# Mutating an antibody Fv against NEQ150

The target was the DNA-binding protein NEQ150 from Nanoarchaeum equitans: MDLEEIRKKKLEELKKEEAKRKLLEQLESNVMQYLTSEAKQRLYNIKMAHPEKYELALQILYRVIQQTPTIIDDTTLKKLLAKLFQKREPKIRFIRK

The starting Fv, numbered sequentially along each chain, was: VH: QVQLQQSGPRLVRPSQTLSLTCAISGDSIDNGDVSWSWIRQSPSRGLEWLGRTIVFVLVLNDYAVSVKSRITVNPDTSRNQFTLQLNSVTPEDTALYYCARVYDRLFRFSFYFDYWGQGTLVTVSS VL: QSALTQPASVSGSPGQSITISCTGTSSDVEIFFFLSWYQQHPDKAPKVLLYEISKRPSGVSSRFSGSKSGNTASLTISGLQAEDQADYHCSSFDRNLKLVFGGGTKLTVL

Computed backbone of the complex, before any changes:
Amino acid sequence: MDLEEIRKKKLEELKKEEAKRKLLEQLESNVMQYLTSEAKQRLYNIKMAHPEKYELALQILYRVIQQTPTIIDDTTLKKLLAKLFQKREPKIRFIRK
Amino acid sequence: QVQLQQSGPRLVRPSQTLSLTCAISGDSIDNGDVSWSWIRQSPSRGLEWLGRTIVFVLVLNDYAVSVKSRITVNPDTSRNQFTLQLNSVTPEDTALYYCARVYDRLFRFSFYFDYWGQGTLVTVSS
Amino acid sequence: QSALTQPASVSGSPGQSITISCTGTSSDVEIFFFLSWYQQHPDKAPKVLLYEISKRPSGVSSRFSGSKSGNTASLTISGLQAEDQADYHCSSFDRNLKLVFGGGTKLTVL
Repeated sequence: MDLEEIRKKKLEELKKEEAKRKLLEQLESNVMQYLTSEAKQRLYNIKMAHPEKYELALQILYRVIQQTPTIIDDTTLKKLLAKLFQKREPKIRFIRK
Repeated sequence: QVQLQQSGPRLVRPSQTLSLTCAISGDSIDNGDVSWSWIRQSPSRGLEWLGRTIVFVLVLNDYAVSVKSRITVNPDTSRNQFTLQLNSVTPEDTALYYCARVYDRLFRFSFYFDYWGQGTLVTVSS
Repeated sequence: QSALTQPASVSGSPGQSITISCTGTSSDVEIFFFLSWYQQHPDKAPKVLLYEISKRPSGVSSRFSGSKSGNTASLTISGLQAEDQADYHCSSFDRNLKLVFGGGTKLTVL
């Protein structure tokens, strides 16, 4: 891979990161107005601690709100997040001692 | 092995409801990592996504604008299947209909249809 | 109404490389990272070839490669073979996060 190909690949990664920020901003602006203060705080804590979980939660919340635009309180959010992050059909991992 | 098996009538009269079923084996309809979609194909329109259902904590539906007023996609968790209902059909709805599983993660820019049904040719004619 | 434009047909001879384009509108450049490609043989369902522009699922030949420049994605087939004769479709999200397909491209191997 020559220098020009490396520069082109890096530019494309920067464009992808900018596109991700714009998409995230779009979904956040659509979701946050439908959350109570306590629900917003819960999502913020997840964003800080587990960014990939936050992204999945935001994707799901966006779809919920698009279908049923109603206020989501913290109790409802907790139930949704618990189900969202519960592993389905996990195999028990071998623990080597 | 995930498999999608389609069934339903192949001839529908104009103004009636087109109804198709997609039965899932090797996966569960409430698999929250995926969604379940209907697509159709005709010589004049090519492949056209119609809508999908996402069965998770609750049922979520997402429909193409062109059919939104006429379409319903219903999951049935007890039978591990989902149906397409398309109301008020015209001869322009004549097409080869597919169901498919969809994986997508918006913030990874990941999106694809990985398993497809065998196809059902539906003719809308008098 | 497809937001994705593909040529109606392309052709090539065995051993050649060919490229199939998929072009969106300029307003959709940010969402072109979702783009996926499908191969469809006659009387068969489509099969995913590439996702995220250029990633190959397990079992897909390295002869299939993908790239993107601006609002145009390209599927390249190197070392063209008779079995590559098929229809090829691109797919993405549109600006409203609805799923869309390109019009499709018929590849003829001469």

All structures and outcomes were computed, with binding judged by a predicted score rather than by experiment.

Trial 1. The first mutation was VH leucine 58 to isoleucine, in CDR-H2, where the leucine rested against target Val64. Computed binding stayed about level, and the starting design remained the current lead. Isoleucine only grazed Val64, while VH Phe56 and VH Val57 reached target Leu80, possibly compensating.

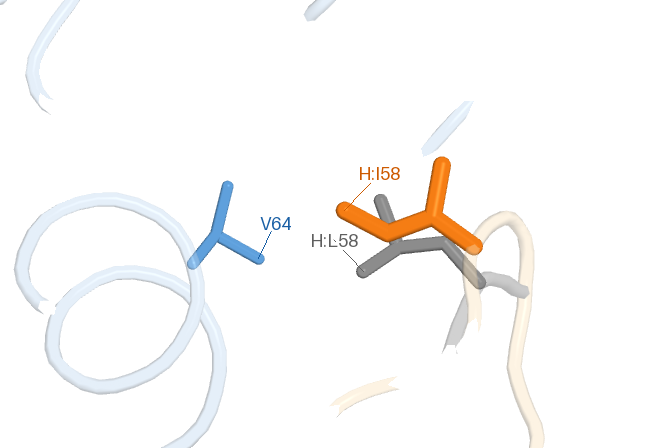
VH leucine 58 to isoleucine beside target Val64, with the old side chain gray, the new one orange and the target blue. Dashes in these pictures mark polar contacts in a single prediction; some don't hold up in repeat predictions, and the text doesn't count them.

Trial 2. VH aspartate 104 to threonine, in CDR-H3, was paired with VL phenylalanine 33 to tyrosine, in CDR-L1. The aspartate had hydrogen-bonded to target Gln59, and the phenylalanine had covered target Glu12, Lys15, Lys16 and Ala19. The pair was probably inferior by the score. The Fv shifted, threonine found no stable partner, and tyrosine lacked the Glu12 contact. Either loss could have mattered.

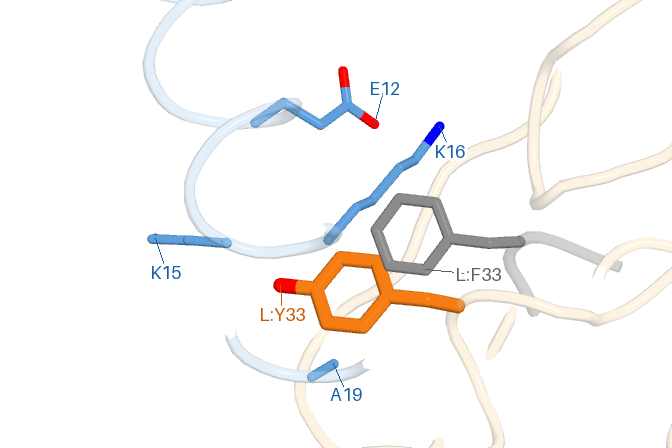
VL phenylalanine 33 to tyrosine, with target Glu12, Lys15, Lys16 and Ala19.

Trial 3. Neighbors in CDR-H3 changed together: VH arginine 105 to threonine and VH leucine 106 to glutamine. The arginine had brushed target Gln59, while the leucine lay against it and made a backbone hydrogen bond. Computed binding probably went down. In a shifted pose, the pair retained only the backbone bond, suggesting a cost from lost side-chain contact.

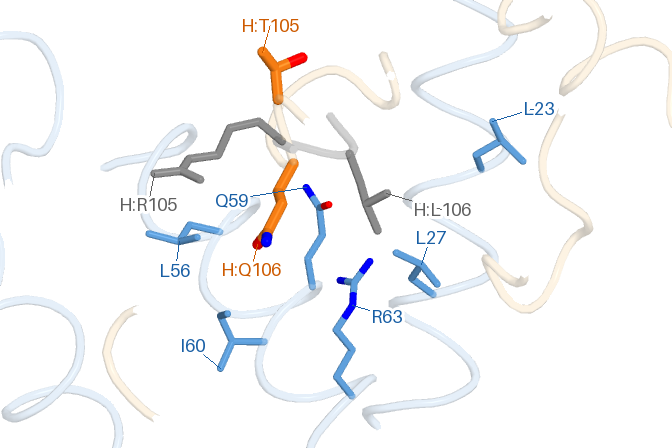
VH arginine 105 to threonine and leucine 106 to glutamine, with target residues including Leu56 and Gln59.

Trial 4. This trial combined VH asparagine 61 to threonine, in CDR-H2, with VL phenylalanine 33 to arginine. The asparagine had a backbone hydrogen bond to target Gln67, and the ring lay beside target Lys15 and Lys16. Computed binding fell steeply. No reliable pose emerged, so repulsion between arginine and those lysines was only a possible explanation.

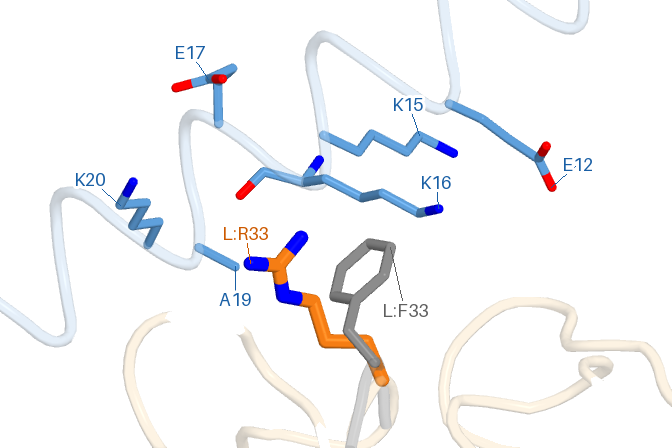
VL phenylalanine 33 to arginine, with target residues including Lys15, Lys16 and Lys20.

Trial 5. VH aspartate 30 to valine, at a CDR-H1 position with no stable contact, accompanied VH leucine 106 to serine, against target Gln59. The variant was roughly tied with the current lead by the score. Although the pose moved, serine kept the backbone bond and added another hydrogen bond to Gln59, perhaps offsetting the lost packing.

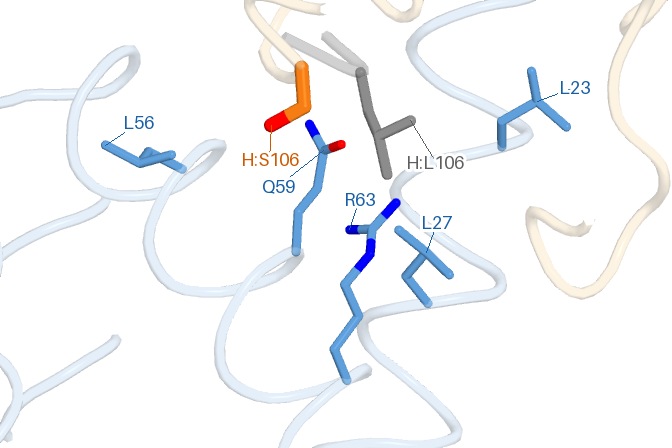
VH leucine 106 to serine, with target residues including Gln59 and Arg63.

Trial 6. Next came VH phenylalanine 56 to leucine, in CDR-H2, with VH arginine 105 to threonine. The ring had leaned on target Leu84, and the arginine had skimmed target Gln59. Together they were expected to hurt badly. The Fv repositioned, leucine met target Ile60 instead, and threonine made no lasting contact. Threonine 105 had also featured in trial 3, making it a suspect, though an unproven one.

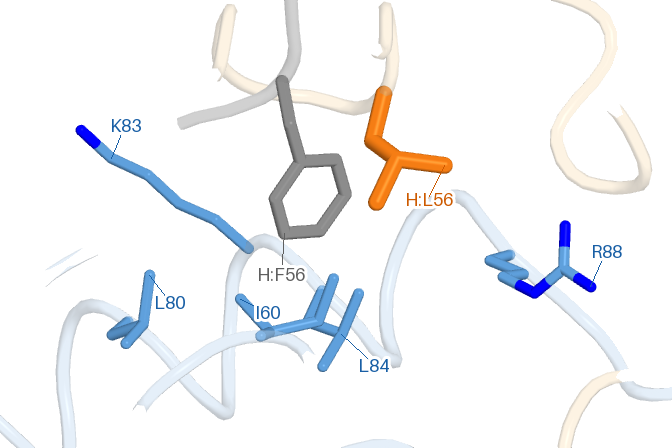
VH phenylalanine 56 to leucine, with target residues including Ile60, Leu80 and Leu84.

Trial 7. VH phenylalanine 107 to leucine was combined with VL phenylalanine 33 to tyrosine. The CDR-H3 ring had sat among target Lys20, Leu23, Leu24, Leu27, Glu55 and Leu58, and the VL ring along the helix from target Glu12 to Ala19. Computed binding went up, and this became the current lead. Leucine kept its predecessor's contacts except Leu58, while tyrosine hydrogen-bonded to Glu12 and the backbone of target Lys16. A flexible aliphatic side chain may have suited the leucine-rich patch, and the hydroxyl may have anchored VL, but neither mutation was tested alone.

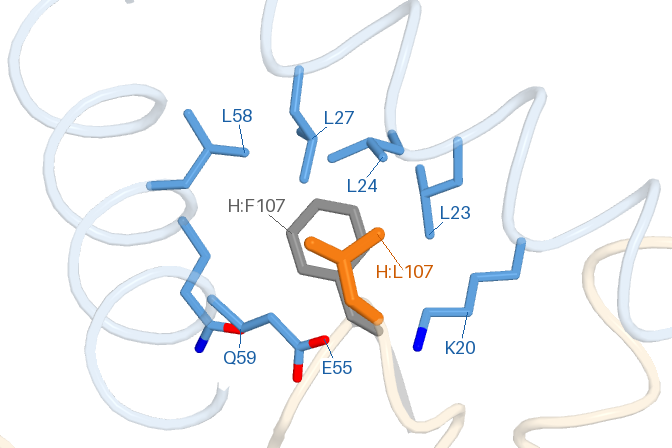
VH phenylalanine 107 to leucine, with target residues including Leu23, Leu24 and Leu27.

Trial 8. In CDR-H3, VH arginine 105 to asparagine came with VH phenylalanine 109 to leucine. The arginine now lay against target Leu56, and the ring spanned target Lys16, Ala19 and Lys20. The result was far inferior by the score. Asparagine gave up Leu56 and only brushed target Gln59, while leucine lost Ala19. Both replacements may have been too small to cover these surfaces.

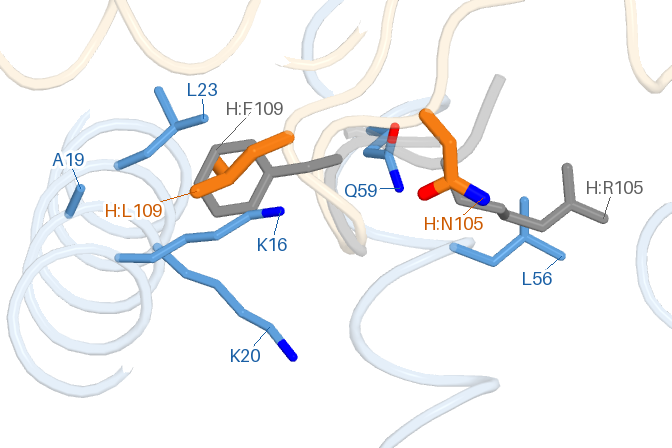
VH arginine 105 to asparagine and phenylalanine 109 to leucine, with target residues including Ala19, Leu56 and Gln59.

Trial 9. VH phenylalanine 56 to tyrosine was tried with VH arginine 105 to tyrosine. In the current lead, the phenylalanine contacted target Ile60, Leu80, Lys83 and Leu84, and the arginine target Leu56. Computed binding hardly moved. VH Tyr56 traded Leu80 and Lys83 for a hydrogen bond to target Arg88. VH Tyr105 kept Leu56, reached target Phe94 and hydrogen-bonded to target Glu55, hinting that size mattered more than charge there.

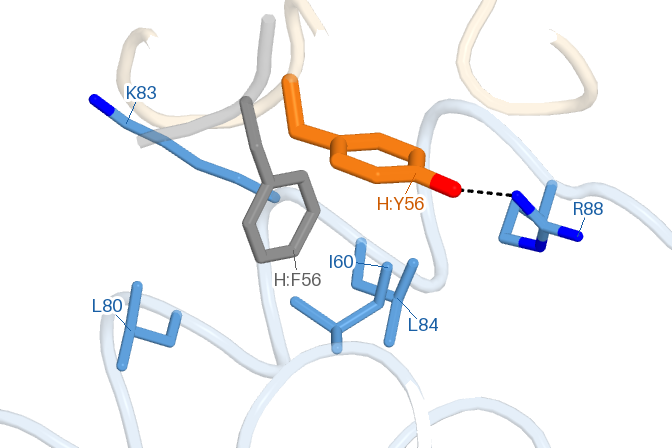
VH phenylalanine 56 to tyrosine, with target residues including Ile60, Leu84 and Arg88.

Trial 10. The mutations were VH aspartate 30 to serine and VH leucine 107 to lysine. The aspartate by now formed salt bridges with target Lys83 and Lys87, and the leucine occupied the target's leucine-rich patch. The pair was expected to hurt. The pose changed, the bridges vanished, and lysine held only a backbone hydrogen bond to target Lys20. Both lost charge pairing and the cost of burying a charge were plausible causes.

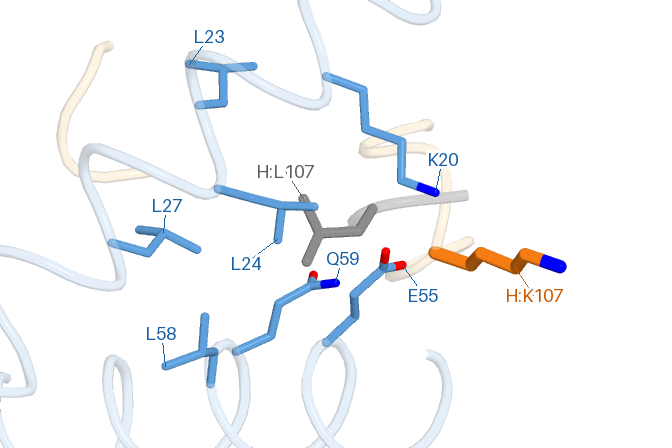
VH leucine 107 to lysine, with target residues including Lys20, Leu23 and Leu27.

Trial 11. VH asparagine 61 to leucine joined VH aspartate 104 to tryptophan. The asparagine had a backbone bond to target Gln67, while the aspartate hydrogen-bonded to target Gln59 and formed a salt bridge with target Arg63. Computed binding was essentially unchanged. Both positions kept their backbone bonds, and leucine added another to Arg63. Tryptophan lay across Gln59 and target Ile60, perhaps making up for the salt bridge.

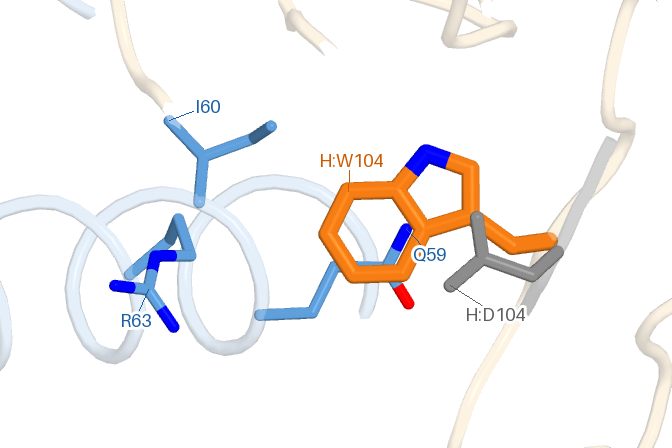
VH aspartate 104 to tryptophan, with target Gln59, Ile60 and Arg63.

Trial 12. VH phenylalanine 111 to tyrosine altered a CDR-H3 residue without a consistent target partner. It was expected neither to help nor to hurt. Tyrosine found no partner either, so its hydroxyl presumably had little to contribute.

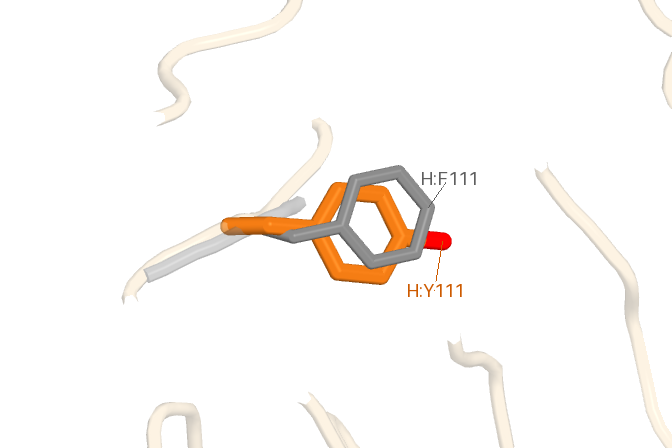
VH phenylalanine 111 to tyrosine, with no target residue near enough to draw.

Trial 13. VH glycine 32 to valine, in CDR-H1, was paired with VL leucine 97 to tyrosine, in CDR-L3. The glycine had faint contact with target Leu56, Ile60 and Leu84, and the leucine with target Tyr62. By the score, it was about a draw. Valine settled against Leu84, but tyrosine remained peripheral. Losses elsewhere, including a hydrogen bond from VH Asp104 to target Gln59, may have canceled any gain.

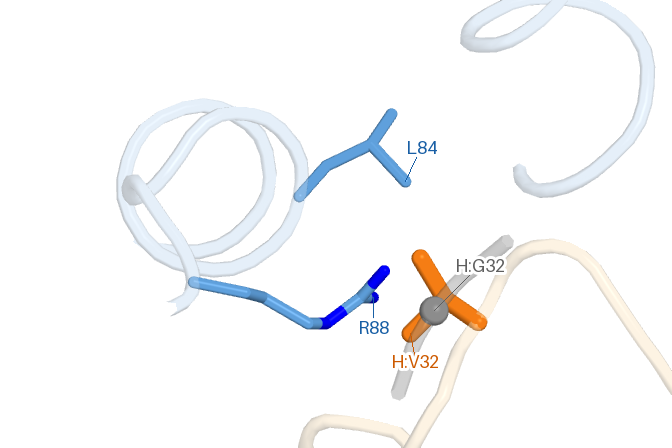
VH glycine 32 to valine, with target Leu84 and Arg88.

Trial 14. This trial coupled VH phenylalanine 56 to arginine with VH arginine 108 to serine. The ring had nestled among target Ile60, Leu80, Lys83 and Leu84, while the CDR-H3 arginine paired with target Glu55, close to the like charge of target Lys20. Computed binding went down. The new arginine made only glancing contacts, and serine lost the salt bridge. A positive charge likely fitted poorly on a nonpolar patch edged with basic residues, though either mutation could have been responsible.

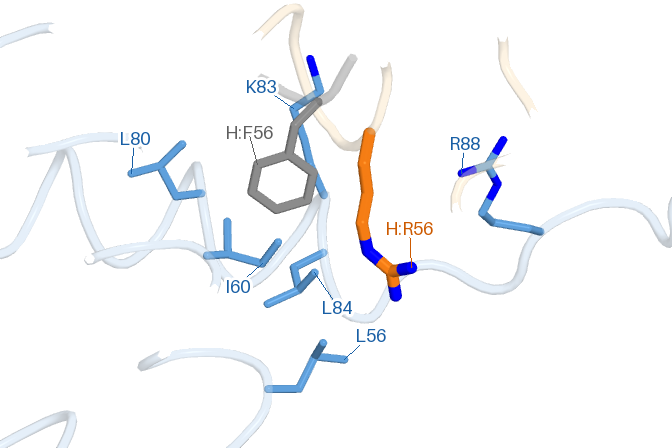
VH phenylalanine 56 to arginine, with target residues including Ile60, Leu84 and Arg88.

Trial 15. VH leucine 60 to threonine changed a CDR-H2 residue lying against target Arg63 and Val64. The variant was comparable to the current lead by the score. Threonine kept both partners and added target Gln67, although VH Val59 lost its backbone bond there. This partly polar surface apparently tolerated a smaller side chain.

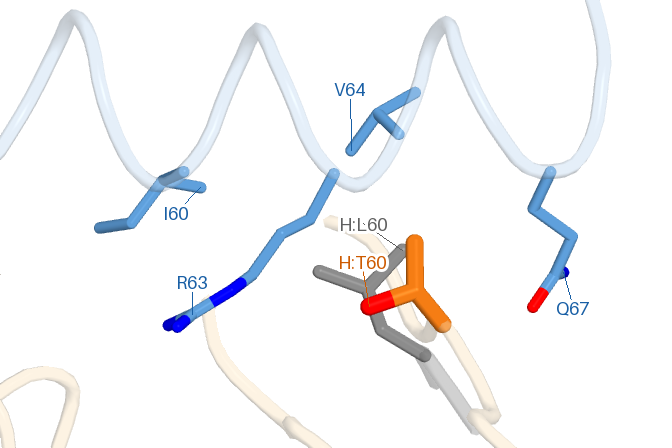
VH leucine 60 to threonine, with target Ile60, Arg63, Val64 and Gln67.

Trial 16. VH asparagine 31 to serine changed a CDR-H1 residue that skimmed target Lys87 and Arg88. Computed binding rose slightly, and the variant became the current lead. Serine merely brushed Arg88, and the contacts did not explain the gain.

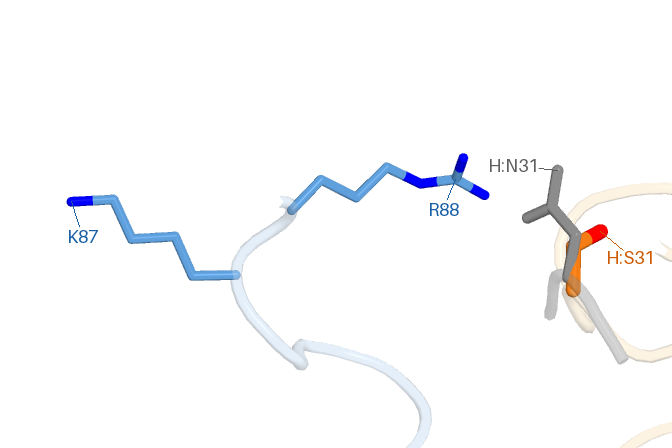
VH asparagine 31 to serine, with target Lys87 and Arg88.

Trial 17. VH leucine 107 to glutamine replaced the side chain seated among target Lys20, Leu23, Leu24, Leu27 and Glu55. This mutation was expected to hurt severely. In a displaced pose, glutamine made a backbone bond to Lys20 and touched Glu55 and target Leu56, abandoning the original leucine cluster. Because glutamine is close to leucine in size, the result pointed to a need for nonpolar character.

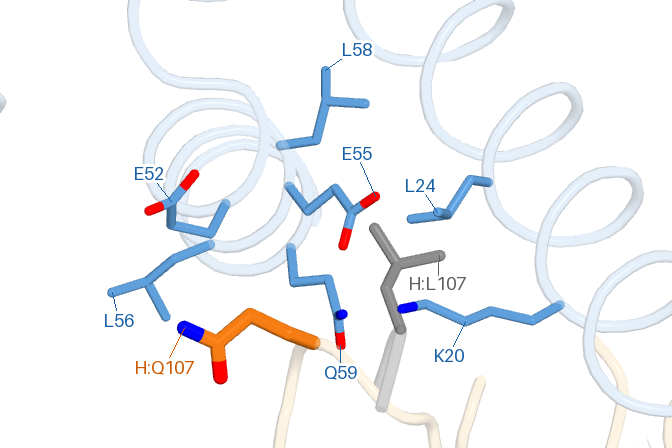
VH leucine 107 to glutamine, with target residues including Lys20, Glu55 and Leu56.

Trial 18. VH phenylalanine 56 to leucine returned, now with VH aspartate 104 to leucine. In the current lead, the ring touched target Ile60 and Leu80, and the aspartate had a backbone bond to target Gln59 and a salt bridge with target Arg63. The pair was slightly superior by the score and became the current lead. VH Leu56 fitted against target Leu80, Lys83 and Leu84. VH Leu104 kept the backbone bond, and Arg63 gained one with VH Asn61, perhaps softening the loss of the bridge. The contrast with trial 6 suggested that leucine's effect at VH 56 depended on the surrounding mutations.

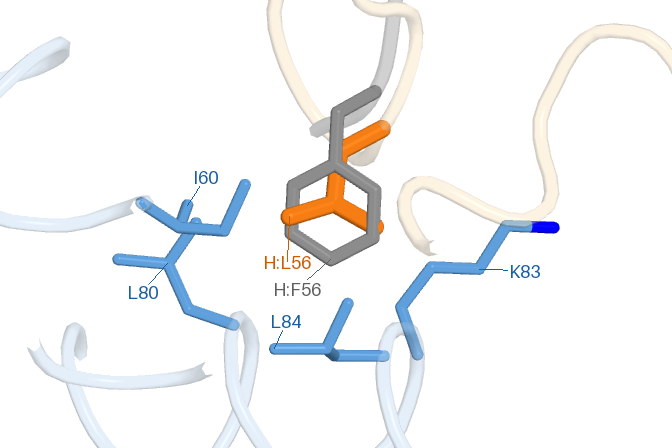
VH phenylalanine 56 to leucine, with target Ile60, Leu80, Lys83 and Leu84.

Trial 19. VH serine 28 to glutamate changed a CDR-H1 residue in light contact with target Arg88. Computed binding held about steady, and the mutation was not kept. Glutamate formed a salt bridge with target Lys87, but VL Tyr33 lost some of its contacts, which may have offset it.

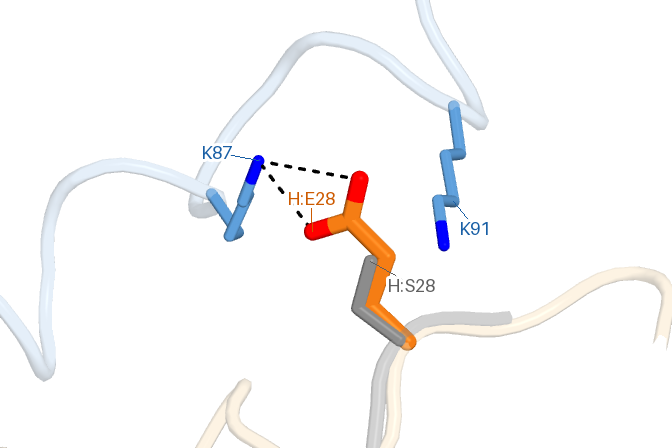
VH serine 28 to glutamate, with target Lys87 and Lys91.

The best design overall came from trial 18: VH: QVQLQQSGPRLVRPSQTLSLTCAISGDSIDSGDVSWSWIRQSPSRGLEWLGRTIVLVLVLNDYAVSVKSRITVNPDTSRNQFTLQLNSVTPEDTALYYCARVYLRLLRFSFYFDYWGQGTLVTVSS VL: QSALTQPASVSGSPGQSITISCTGTSSDVEIFYFLSWYQQHPDKAPKVLLYEISKRPSGVSSRFSGSKSGNTASLTISGLQAEDQADYHCSSFDRNLKLVFGGGTKLTVL

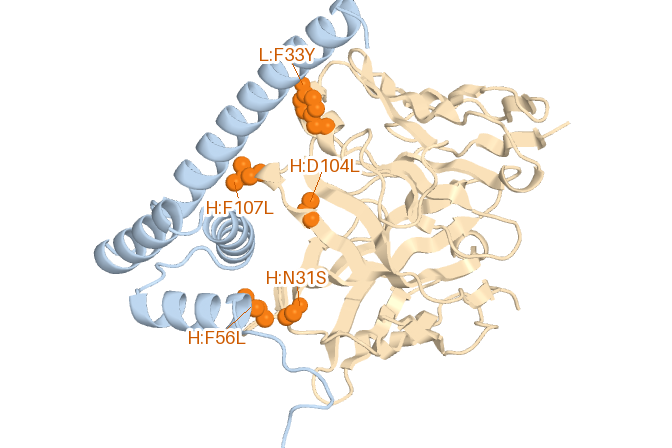
The final complex, with the target pale blue, the binder pale orange and side chains that differ from the start as orange spheres.

This design carried VH Ser31, Leu56, Leu104 and Leu107, plus VL Tyr33. It was far superior to the start by the score, and its interface was confidently predicted.

The predictions most clearly favored a nonpolar side chain at VH 107, against target Leu23, Leu24 and Leu27. With less certainty, since the mutations came in pairs, they favored leucine or an aromatic residue at VH 56 near target Leu80 and Leu84, and a large side chain at VH 105 against target Leu56. They also leaned toward rings at VH 109 and VL 33 over target Lys16 and Ala19, with VL Tyr33 hydrogen-bonding to target Glu12.

Around that core, backbone hydrogen bonds tied VH 104 and 106 to target Gln59, and VH 59 and 61 to target Gln67, which may explain why several of these positions accepted quite different side chains. Salt bridges joined VH Asp30 to target Lys83, VH Arg108 to target Glu55, and VL Lys68 to target Glu12. The predictions disfavored designs with a polar or charged residue at VH 107, arginine at VH 56 or VL 33, or a short polar residue at VH 105, and they gave little reward for extra contacts at the rim.